The surface this binder covers is a mostly helical one: a greasy groove lined with aromatic, aliphatic and small side chains, with charged residues around its rim. It belongs to a KilA-N domain-containing protein from Enterobacterales, and the binder is a 65-residue minibinder. Everything said here about structure and binding is inferred by computation; none of it has been observed in an experiment.

Target sequence: MSNTNAGHIIYVDGQPFKANEDGMWNLTEIWKTLKLKRGKSPSEWRTKEAKRFSECPQKMRSSGQGVTSHILANKQVTLRYAGWVSFEFEDMVYAAFESILAMPEVQAVVVNKMVELGHKAEAELLERHTNADRDYAHKQMRTLFNKADSRKPERLFKAVQQGNMSKETALSLMPSNSVYYRKTEAISND
Starting binder sequence: SERVKLTEKQQRVLLRVIKMFKQNLPEELTMEELDDTERGIREGGTIPVKIAADFFVILYEEFFA

Predicted starting complex, target first:
Amino acid sequence: MSNTNAGHIIYVDGQPFKANEDGMWNLTEIWKTLKLKRGKSPSEWRTKEAKRFSECPQKMRSSGQGVTSHILANKQVTLRYAGWVSFEFEDMVYAAFESILAMPEVQAVVVNKMVELGHKAEAELLERHTNADRDYAHKQMRTLFNKADSRKPERLFKAVQQGNMSKETALSLMPSNSVYYRKTEAISND
Amino acid sequence: SERVKLTEKQQRVLLRVIKMFKQNLPEELTMEELDDTERGIREGGTIPVKIAADFFVILYEEFFA
Repeated sequence: MSNTNAGHIIYVDGQPFKANEDGMWNLTEIWKTLKLKRGKSPSEWRTKEAKRFSECPQKMRSSGQGVTSHILANKQVTLRYAGWVSFEFEDMVYAAFESILAMPEVQAVVVNKMVELGHKAEAELLERHTNADRDYAHKQMRTLFNKADSRKPERLFKAVQQGNMSKETALSLMPSNSVYYRKTEAISND
Repeated sequence: SERVKLTEKQQRVLLRVIKMFKQNLPEELTMEELDDTERGIREGGTIPVKIAADFFVILYEEFFA
């Protein structure tokens, strides 16, 4: 196994996590350190892609037994897990989806790509709303993907105040005329 | 290729996505594509339709596939 990633650092929600001597990250440690919900534990990560990763121990594998049981992953899989669980990544992904779906020129291309990747049901939902109200499409995407509304300006402000989100990220996700925009801008970087 | 104009909020969001992708580069993208896209957003307030669609699909695969 290549050790080119031994000791390499990946950031999740602004916190660093270091690979072991084999270039693998402990996803269970990431989950525990970030105090994520039980539904976000690596053992609950059962997407099609996570199942494919589990079939290759060089990419993702269990280690230990009982209370010491944990999931190890290479760099690629660790980044995909981080994207699946991170408040910062999750909020940015929702904002990106909303921004992209507001561009009708892009929706047709997205629909075609989604079909190519085997996401036909999602593609058909998007296609039915290609000419729909932009706000309706955004609401449907949030509902379809079962996402918490973590982008309320107050929640974004509190996340920065608590050290759970960077100031830059939070400001990119809220209206500039919000009172919480000014409050967030005023938070010391110390 | 076709480009779309972005609101101020859309620009901030997509620049954040680009920063994330530059830090953890997806195999579907190159650093050159990200640099060019970032420049187009900062200088022209636009993004190529193809790149915006790629961003959506890559992020979707990470969260929901």

Two binder helices do most of the work in the starting model. On the first, Val13 rests on target Ala95 and Ala96, while Arg16 forms a salt bridge with target Glu88. On the third, Phe56, Leu59, Tyr60, Phe63 and Phe64 fill the groove around target Phe89, Phe97, Met114 and Phe145, and Tyr60 also hydrogen-bonds to target Glu122. Each candidate below is built on the running best, and its mutations are carried forward only if it is predicted to do better.

The first candidate combines glutamate 2 to valine, leucine 59 to glutamine, tyrosine 60 to tryptophan and phenylalanine 64 to methionine. Scoring of this set against the target places it below the running best, by prediction. Tyr60 had touched target Met114, His119, Glu122 and Phe145; Trp60 keeps Met114 and Glu122 and adds Phe97, but loses the hydrogen bond to Glu122. Met64 keeps Phe97 and gives up Phe145. A likely reason is that lost polar contact, though the four mutations cannot be separated.

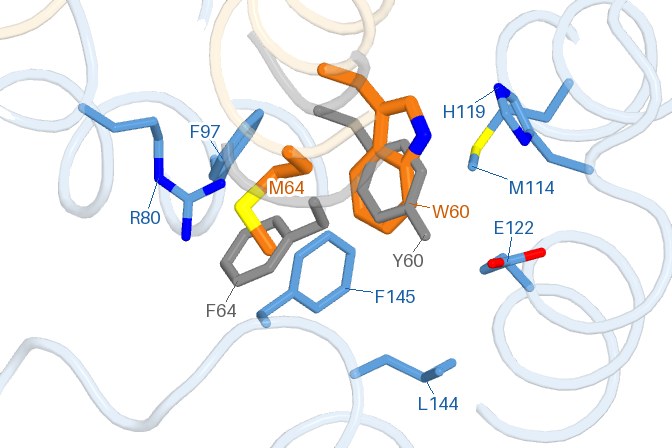
Close-up of tyrosine 60 to tryptophan and phenylalanine 64 to methionine, with the old side chains gray, the new ones orange and target residues, including Phe97, Met114 and Glu122, blue. Only one of the repeated predictions is pictured each time, with dashes for its possible hydrogen bonds; the text goes by what most predictions agree on, which may be fewer bonds.

Next come lysine 19 to asparagine, glutamine 23 to isoleucine, leucine 59 to phenylalanine and tyrosine 60 to leucine. If this candidate is tested, it should come out far behind the running best. The model finds no placement it can trust, so there are no new contacts to compare. Leu60 cannot hydrogen-bond to target Glu122 through its side chain, which may contribute.

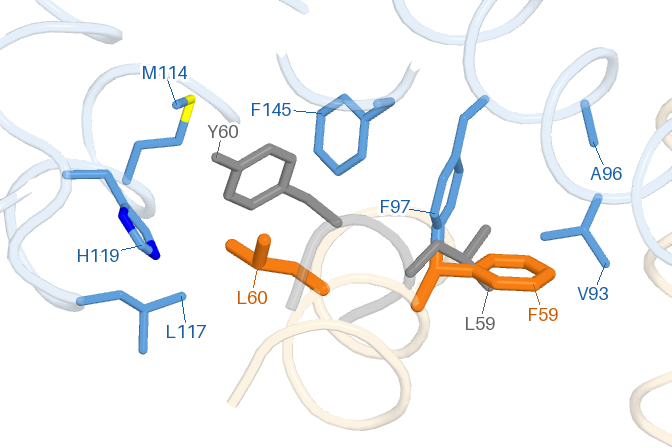
Close-up of tyrosine 60 to leucine and leucine 59 to phenylalanine, near target Phe97, Met114 and Phe145.

Another candidate carries valine 13 to phenylalanine, tyrosine 60 to arginine and phenylalanine 63 to tyrosine. Where these are made, this binder's predicted affinity slips badly. The binder shifts on the surface, and Arg16 loses its salt bridge with target Glu88. Arg60 gains one with Glu122 but no longer touches Met114, and Phe13 keeps only Ala95 of the alanine pair. The bulk of Phe13 probably suits that tight spot poorly.

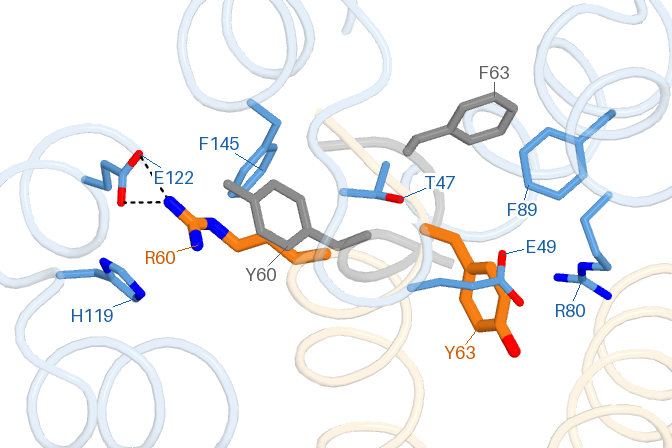
Close-up of tyrosine 60 to arginine and phenylalanine 63 to tyrosine, near target Phe89, His119 and Glu122.

The following set is lysine 19 to methionine, alanine 52 to glutamate, glutamate 62 to methionine and phenylalanine 63 to isoleucine. Binding-wise, this variant is predicted to be severely impaired. The binder adopts a different pose, so contacts change wholesale: Ala52 had rested on target Val106, whereas Glu52 pairs with Arg80 but sits close to the like-charged Glu90. Ile63 gives up Phe89 while keeping Val93. Burying a charge at position 52 is a plausible cost.

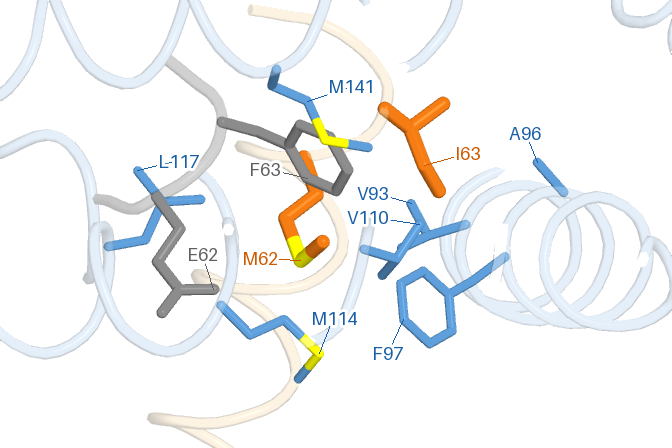
Close-up of phenylalanine 63 to isoleucine and glutamate 62 to methionine, with the old binder laid onto the new pose, near target Val93, Phe97 and Met114.

Three tyrosines arrive together in alanine 53 to tyrosine, phenylalanine 56 to tyrosine and glutamate 61 to tyrosine. Scoring of the trio places it far below the running best, again a prediction. Tyr56 holds most of the hydrophobic pocket but trades target Met114 for Met141 and Phe145. Tyr53 keeps Val109 and loses Lys113. Tyr61 gives up Leu117 and a hydrogen bond to His119, a polar contact whose loss may matter.

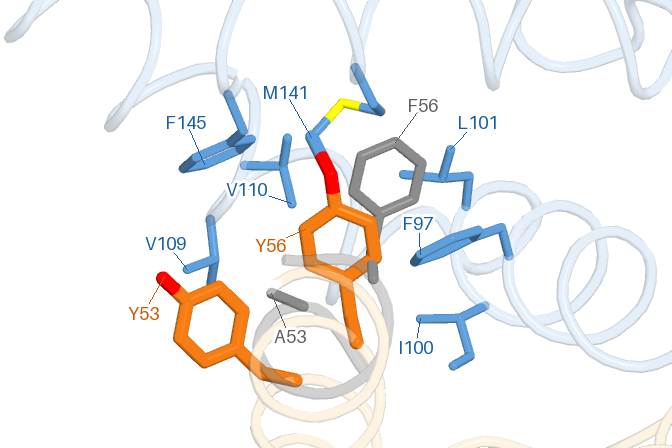
Close-up of phenylalanine 56 to tyrosine and alanine 53 to tyrosine, near target Phe97, Val109 and Val110.

Lysine 19 to arginine, phenylalanine 63 to tyrosine and alanine 65 to serine make up the next candidate. If it is tested, it should come out about level with the running best, so the starting design stays in place. Tyr63 still packs against target Phe89, loses Val93, and gains a hydrogen bond from its backbone to Arg80. Keeping an aromatic ring there probably limits the damage. Positions 19 and 65 have little contact before or after.

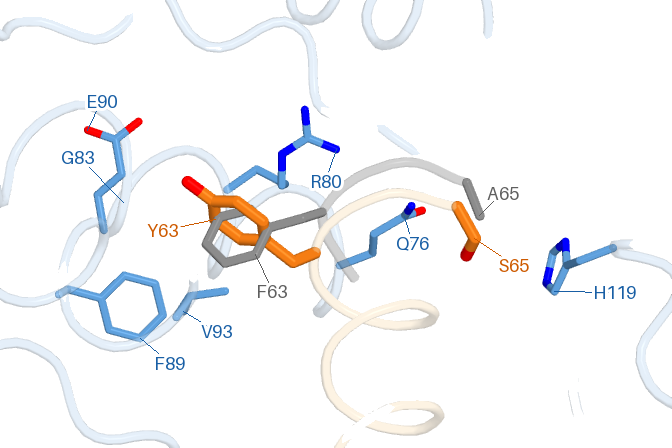
Close-up of phenylalanine 63 to tyrosine and alanine 65 to serine, near target Arg80, Phe89 and His119.

Now valine 13 to threonine, glutamate 62 to methionine and alanine 65 to serine are made together. Where they are, this binder's predicted affinity climbs, and all three mutations are carried forward. Thr13 stays on target Ala95 and Ala96. Residues 62 and 65 now each hydrogen-bond through the backbone to Arg80, and Arg16 switches its salt bridge from Glu88 to Asp91. The added backbone bonds may help, but no single mutation can be credited.

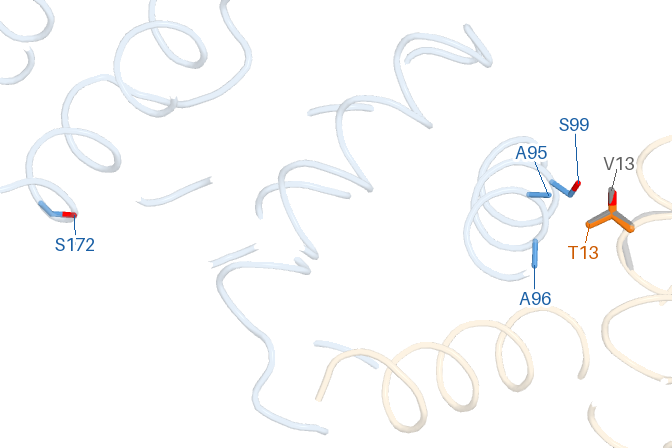
Close-up of valine 13 to threonine, near target Ala95, Ala96 and Ser99.

On this new running best, the candidate with glutamine 10 to asparagine, arginine 16 to phenylalanine and methionine 62 to leucine follows. Binding-wise, it is predicted to be badly impaired. Phe16 keeps target Met92 but cannot form the salt bridge Arg16 makes with Asp91, a likely part of the loss. Leu62 touches Leu79 and drops the backbone bond to Arg80. Asn10 still reaches Ser99.

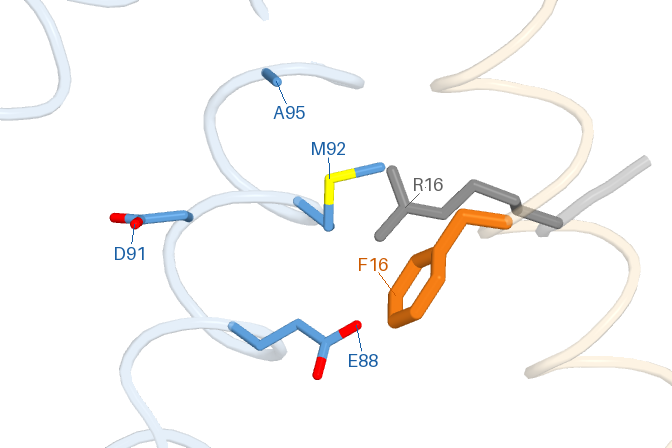
Close-up of arginine 16 to phenylalanine, near target Glu88, Asp91 and Met92.

The next group is arginine 16 to leucine, asparagine 24 to aspartate, phenylalanine 55 to isoleucine and phenylalanine 64 to tryptophan. Scoring places it far below the running best, as a prediction. Leu16 also loses the charge pairing with target Asp91. Asp24 pairs with Arg80 but lies near like-charged Glu49. Trp64 keeps Phe97 and Phe145, yet leaves Val93 and Tyr94. The missing charge at position 16 is one reasonable explanation.

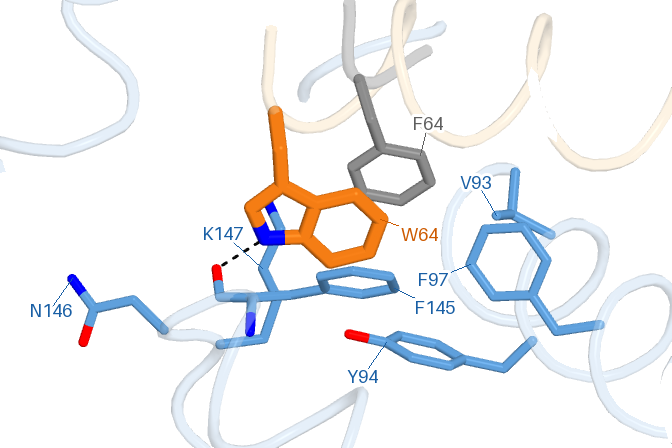
Close-up of phenylalanine 64 to tryptophan, near target Val93, Phe97 and Phe145.

Glutamate 61 to tryptophan, phenylalanine 63 to leucine and phenylalanine 64 to glycine form another candidate. If it is tested, it should come out behind the running best. Phe64 had packed against target Val93, Tyr94, Phe97 and Phe145; Gly64 has no side chain to replace it and only grazes Arg80. Trp61 finds Phe53 and Gln76 but loses His119. The lost hydrophobic bulk at position 64 probably contributes.

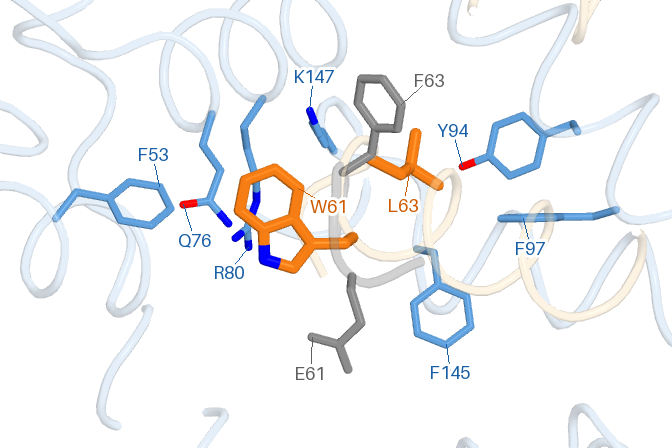
Close-up of phenylalanine 63 to leucine and glutamate 61 to tryptophan, near target Phe53, Gln76 and Tyr94.

Glutamate 8 to lysine, methionine 20 to phenylalanine, methionine 31 to aspartate and methionine 62 to glutamine are made next. Where they are, this binder's predicted affinity climbs steeply, and all four are carried forward. Gln62 keeps its backbone bond to target Arg80, and its side chain now hydrogen-bonds to the backbone of Gln76 and packs on Leu79. Phe20 retains Phe89 and Met92. Unchanged Glu27 gains a salt bridge with Lys75. A polar side chain at position 62 plausibly helps; residues 8 and 31 show no steady contact, and the set cannot be disentangled.

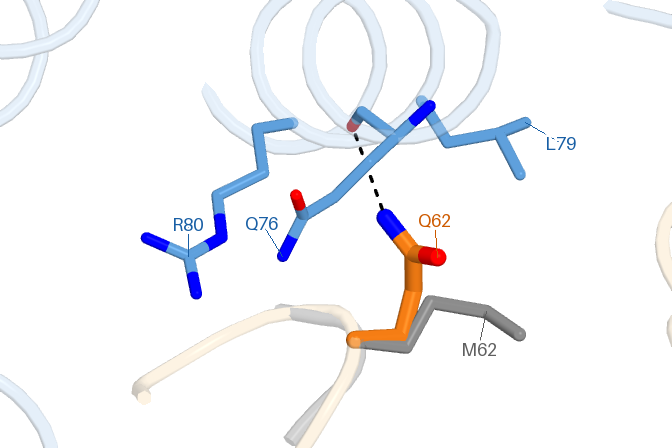
Close-up of methionine 62 to glutamine, near target Gln76, Leu79 and Arg80.

Against this stronger reference comes the combination of glutamate 27 to asparagine, tyrosine 60 to histidine and phenylalanine 63 to leucine. Binding-wise, it is predicted to be impaired. Asn27 loses the salt bridge with target Lys75, as expected for an uncharged side chain. His60 keeps Met114 and His119 but not Glu122 or Phe145, and Leu63 gives up Phe89.

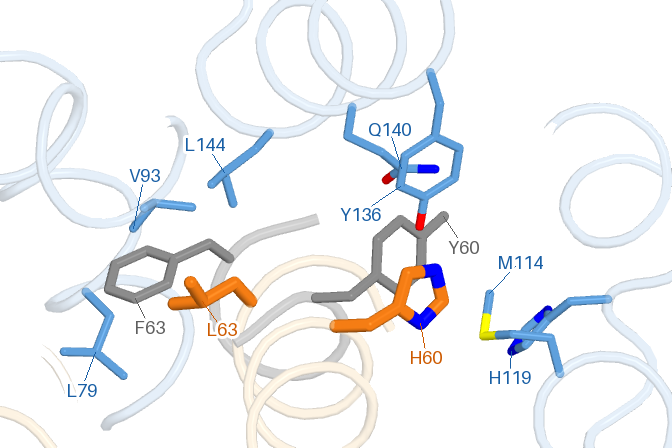
Close-up of tyrosine 60 to histidine and phenylalanine 63 to leucine, near target Leu79, Met114 and His119.

Threonine 13 to methionine, phenylalanine 55 to leucine and phenylalanine 56 to methionine are then combined. Scoring puts them far below the running best, by prediction. Met13 still sits on target Ala95 and Ala96, and Met56 keeps most of its pocket, losing Met114. Gln10 also loses its hydrogen bond to the backbone of Ser99. These modest changes do not fully explain so large a drop.

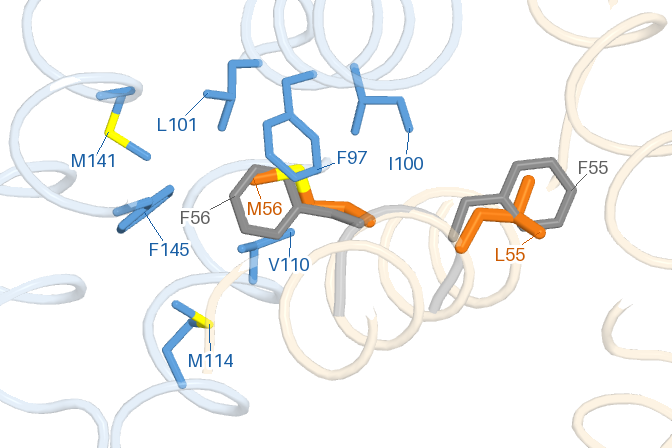
Close-up of phenylalanine 56 to methionine and phenylalanine 55 to leucine, near target Phe97, Ile100 and Met114.

Tyrosine 60 to phenylalanine, glutamate 61 to lysine, glutamine 62 to leucine and phenylalanine 63 to leucine come as a block. If this candidate is tested, it should come out far behind the running best. Phe60 stays on target Met114 and His119 but loses Glu122, Lys61 loses its hydrogen bond to His119, and Leu62 loses those to Gln76 and Arg80. The shared theme, and a probable reason, is polar contact given up for hydrophobic contact.

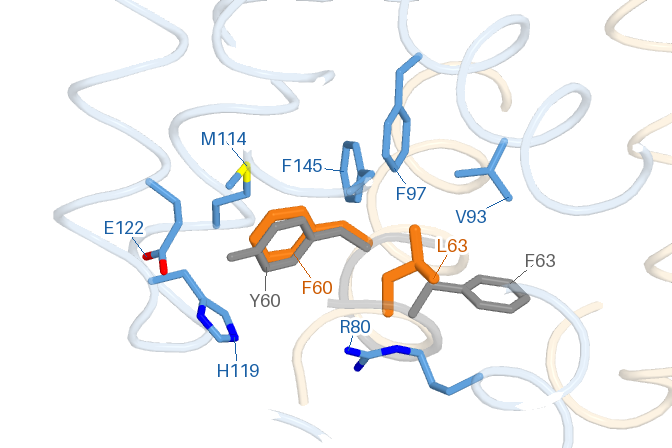
Close-up of phenylalanine 63 to leucine and tyrosine 60 to phenylalanine, near target Val93, Met114 and Glu122.

Another candidate has leucine 14 to phenylalanine, phenylalanine 20 to valine and alanine 52 to tyrosine. Where these are made, this binder's predicted affinity slips severely, and no trustworthy placement emerges. In the running best, Leu14 rests on target Ile100, Phe20 on Phe89 and Met92, and Ala52 on Val106. Tyrosine's bulk may be hard to fit at position 52, but without a pose that remains a guess.

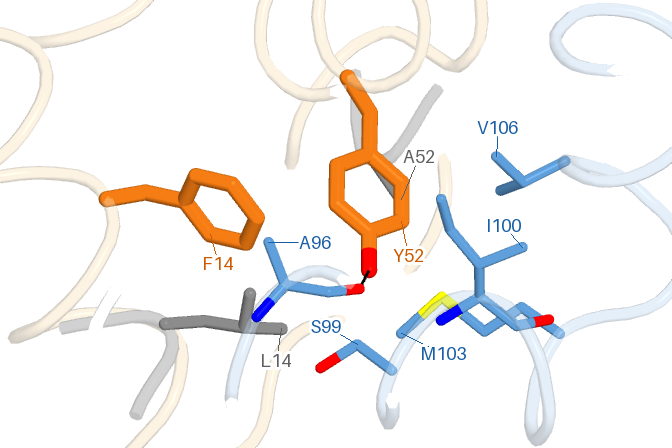
Close-up of alanine 52 to tyrosine and leucine 14 to phenylalanine, near target Ile100, Met103 and Val106.

Leucine 6 to tryptophan, asparagine 24 to glutamate, tyrosine 60 to tryptophan and glutamine 62 to arginine follow. Binding-wise, this variant is predicted to be greatly impaired. Arg62 has no steady contact where Gln62 held target Gln76, Leu79 and Arg80. Glu24 loses its hydrogen bonds to Tyr11 and Lys75. Trp60 keeps Tyr60's neighbors and adds Phe97, but not the hydrogen bond to Glu122. Placing positively charged Arg62 near Arg80 is probably unfavorable.

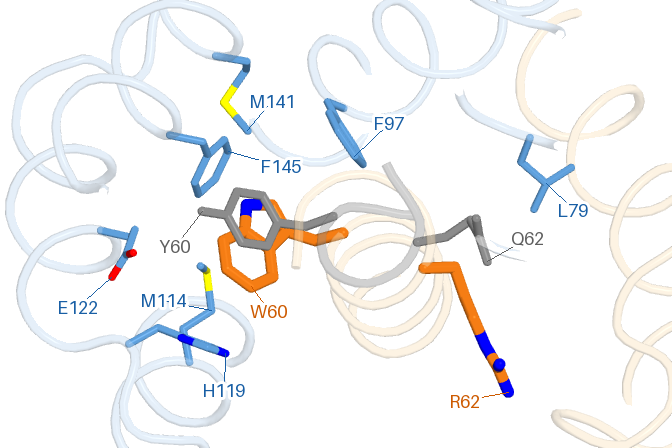
Close-up of tyrosine 60 to tryptophan and glutamine 62 to arginine, near target Leu79, Phe97 and Glu122.

Alanine 52 to serine, phenylalanine 56 to tyrosine, tyrosine 60 to glutamate and glutamate 61 to proline make one more set. Scoring places it far below the running best, also a prediction, with no reliable pose. Glu60 would bring a negative charge toward target Glu122, and proline generally disrupts helices; either could contribute.

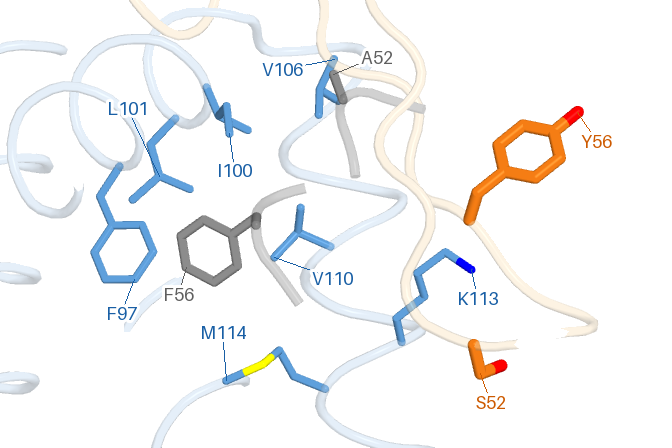
Close-up of phenylalanine 56 to tyrosine and alanine 52 to serine, with the variant laid onto the earlier design's pose, near target Phe97, Val106 and Met114.

The overall best is therefore the design that gained Lys8, Phe20, Asp31 and Gln62 on top of Thr13 and Ser65. It is predicted to be far better than the start, with a confidently modelled interface.

Final binder sequence: SERVKLTKKQQRTLLRVIKFFKQNLPEELTDEELDDTERGIREGGTIPVKIAADFFVILYEQFFS

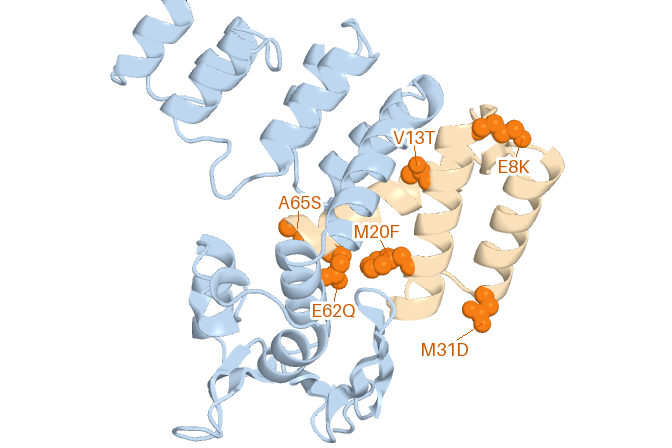
The whole final complex, with the target pale blue, the binder pale orange and the side chains that differ from the start shown as orange spheres.

What this target wants, as far as the predictions go, is a third helix that is hydrophobic in the groove and polar at its edges. They favor phenylalanine at binder positions 56 and 64, against target Phe97 and its neighbors, and an aromatic at 63 near Phe89; tyrosine at 63 holds level in one set, while leucine and isoleucine appear only in weaker ones. Tyrosine at 60 combines hydrophobic contact with a hydrogen bond to Glu122, and no replacement tried there comes out ahead. Glutamate at 61 serves His119, and glutamine at 62 serves Gln76 and Arg80. Small alanines at 52 and 53 suit the stretch along Val106 and Val109.

On the first helix, the predictions favor threonine at 13 over target Ala95 and Ala96, arginine at 16 facing the acidic Glu88 and Asp91, phenylalanine at 20, and asparagine at 24 beside Tyr11 and Lys75. What they advise against is swapping edge residues for purely hydrophobic ones, trimming the aromatics in the groove, and putting bulk or charge at position 52. Because the mutations always came in groups, these are patterns across sets, not proven effects of single residues.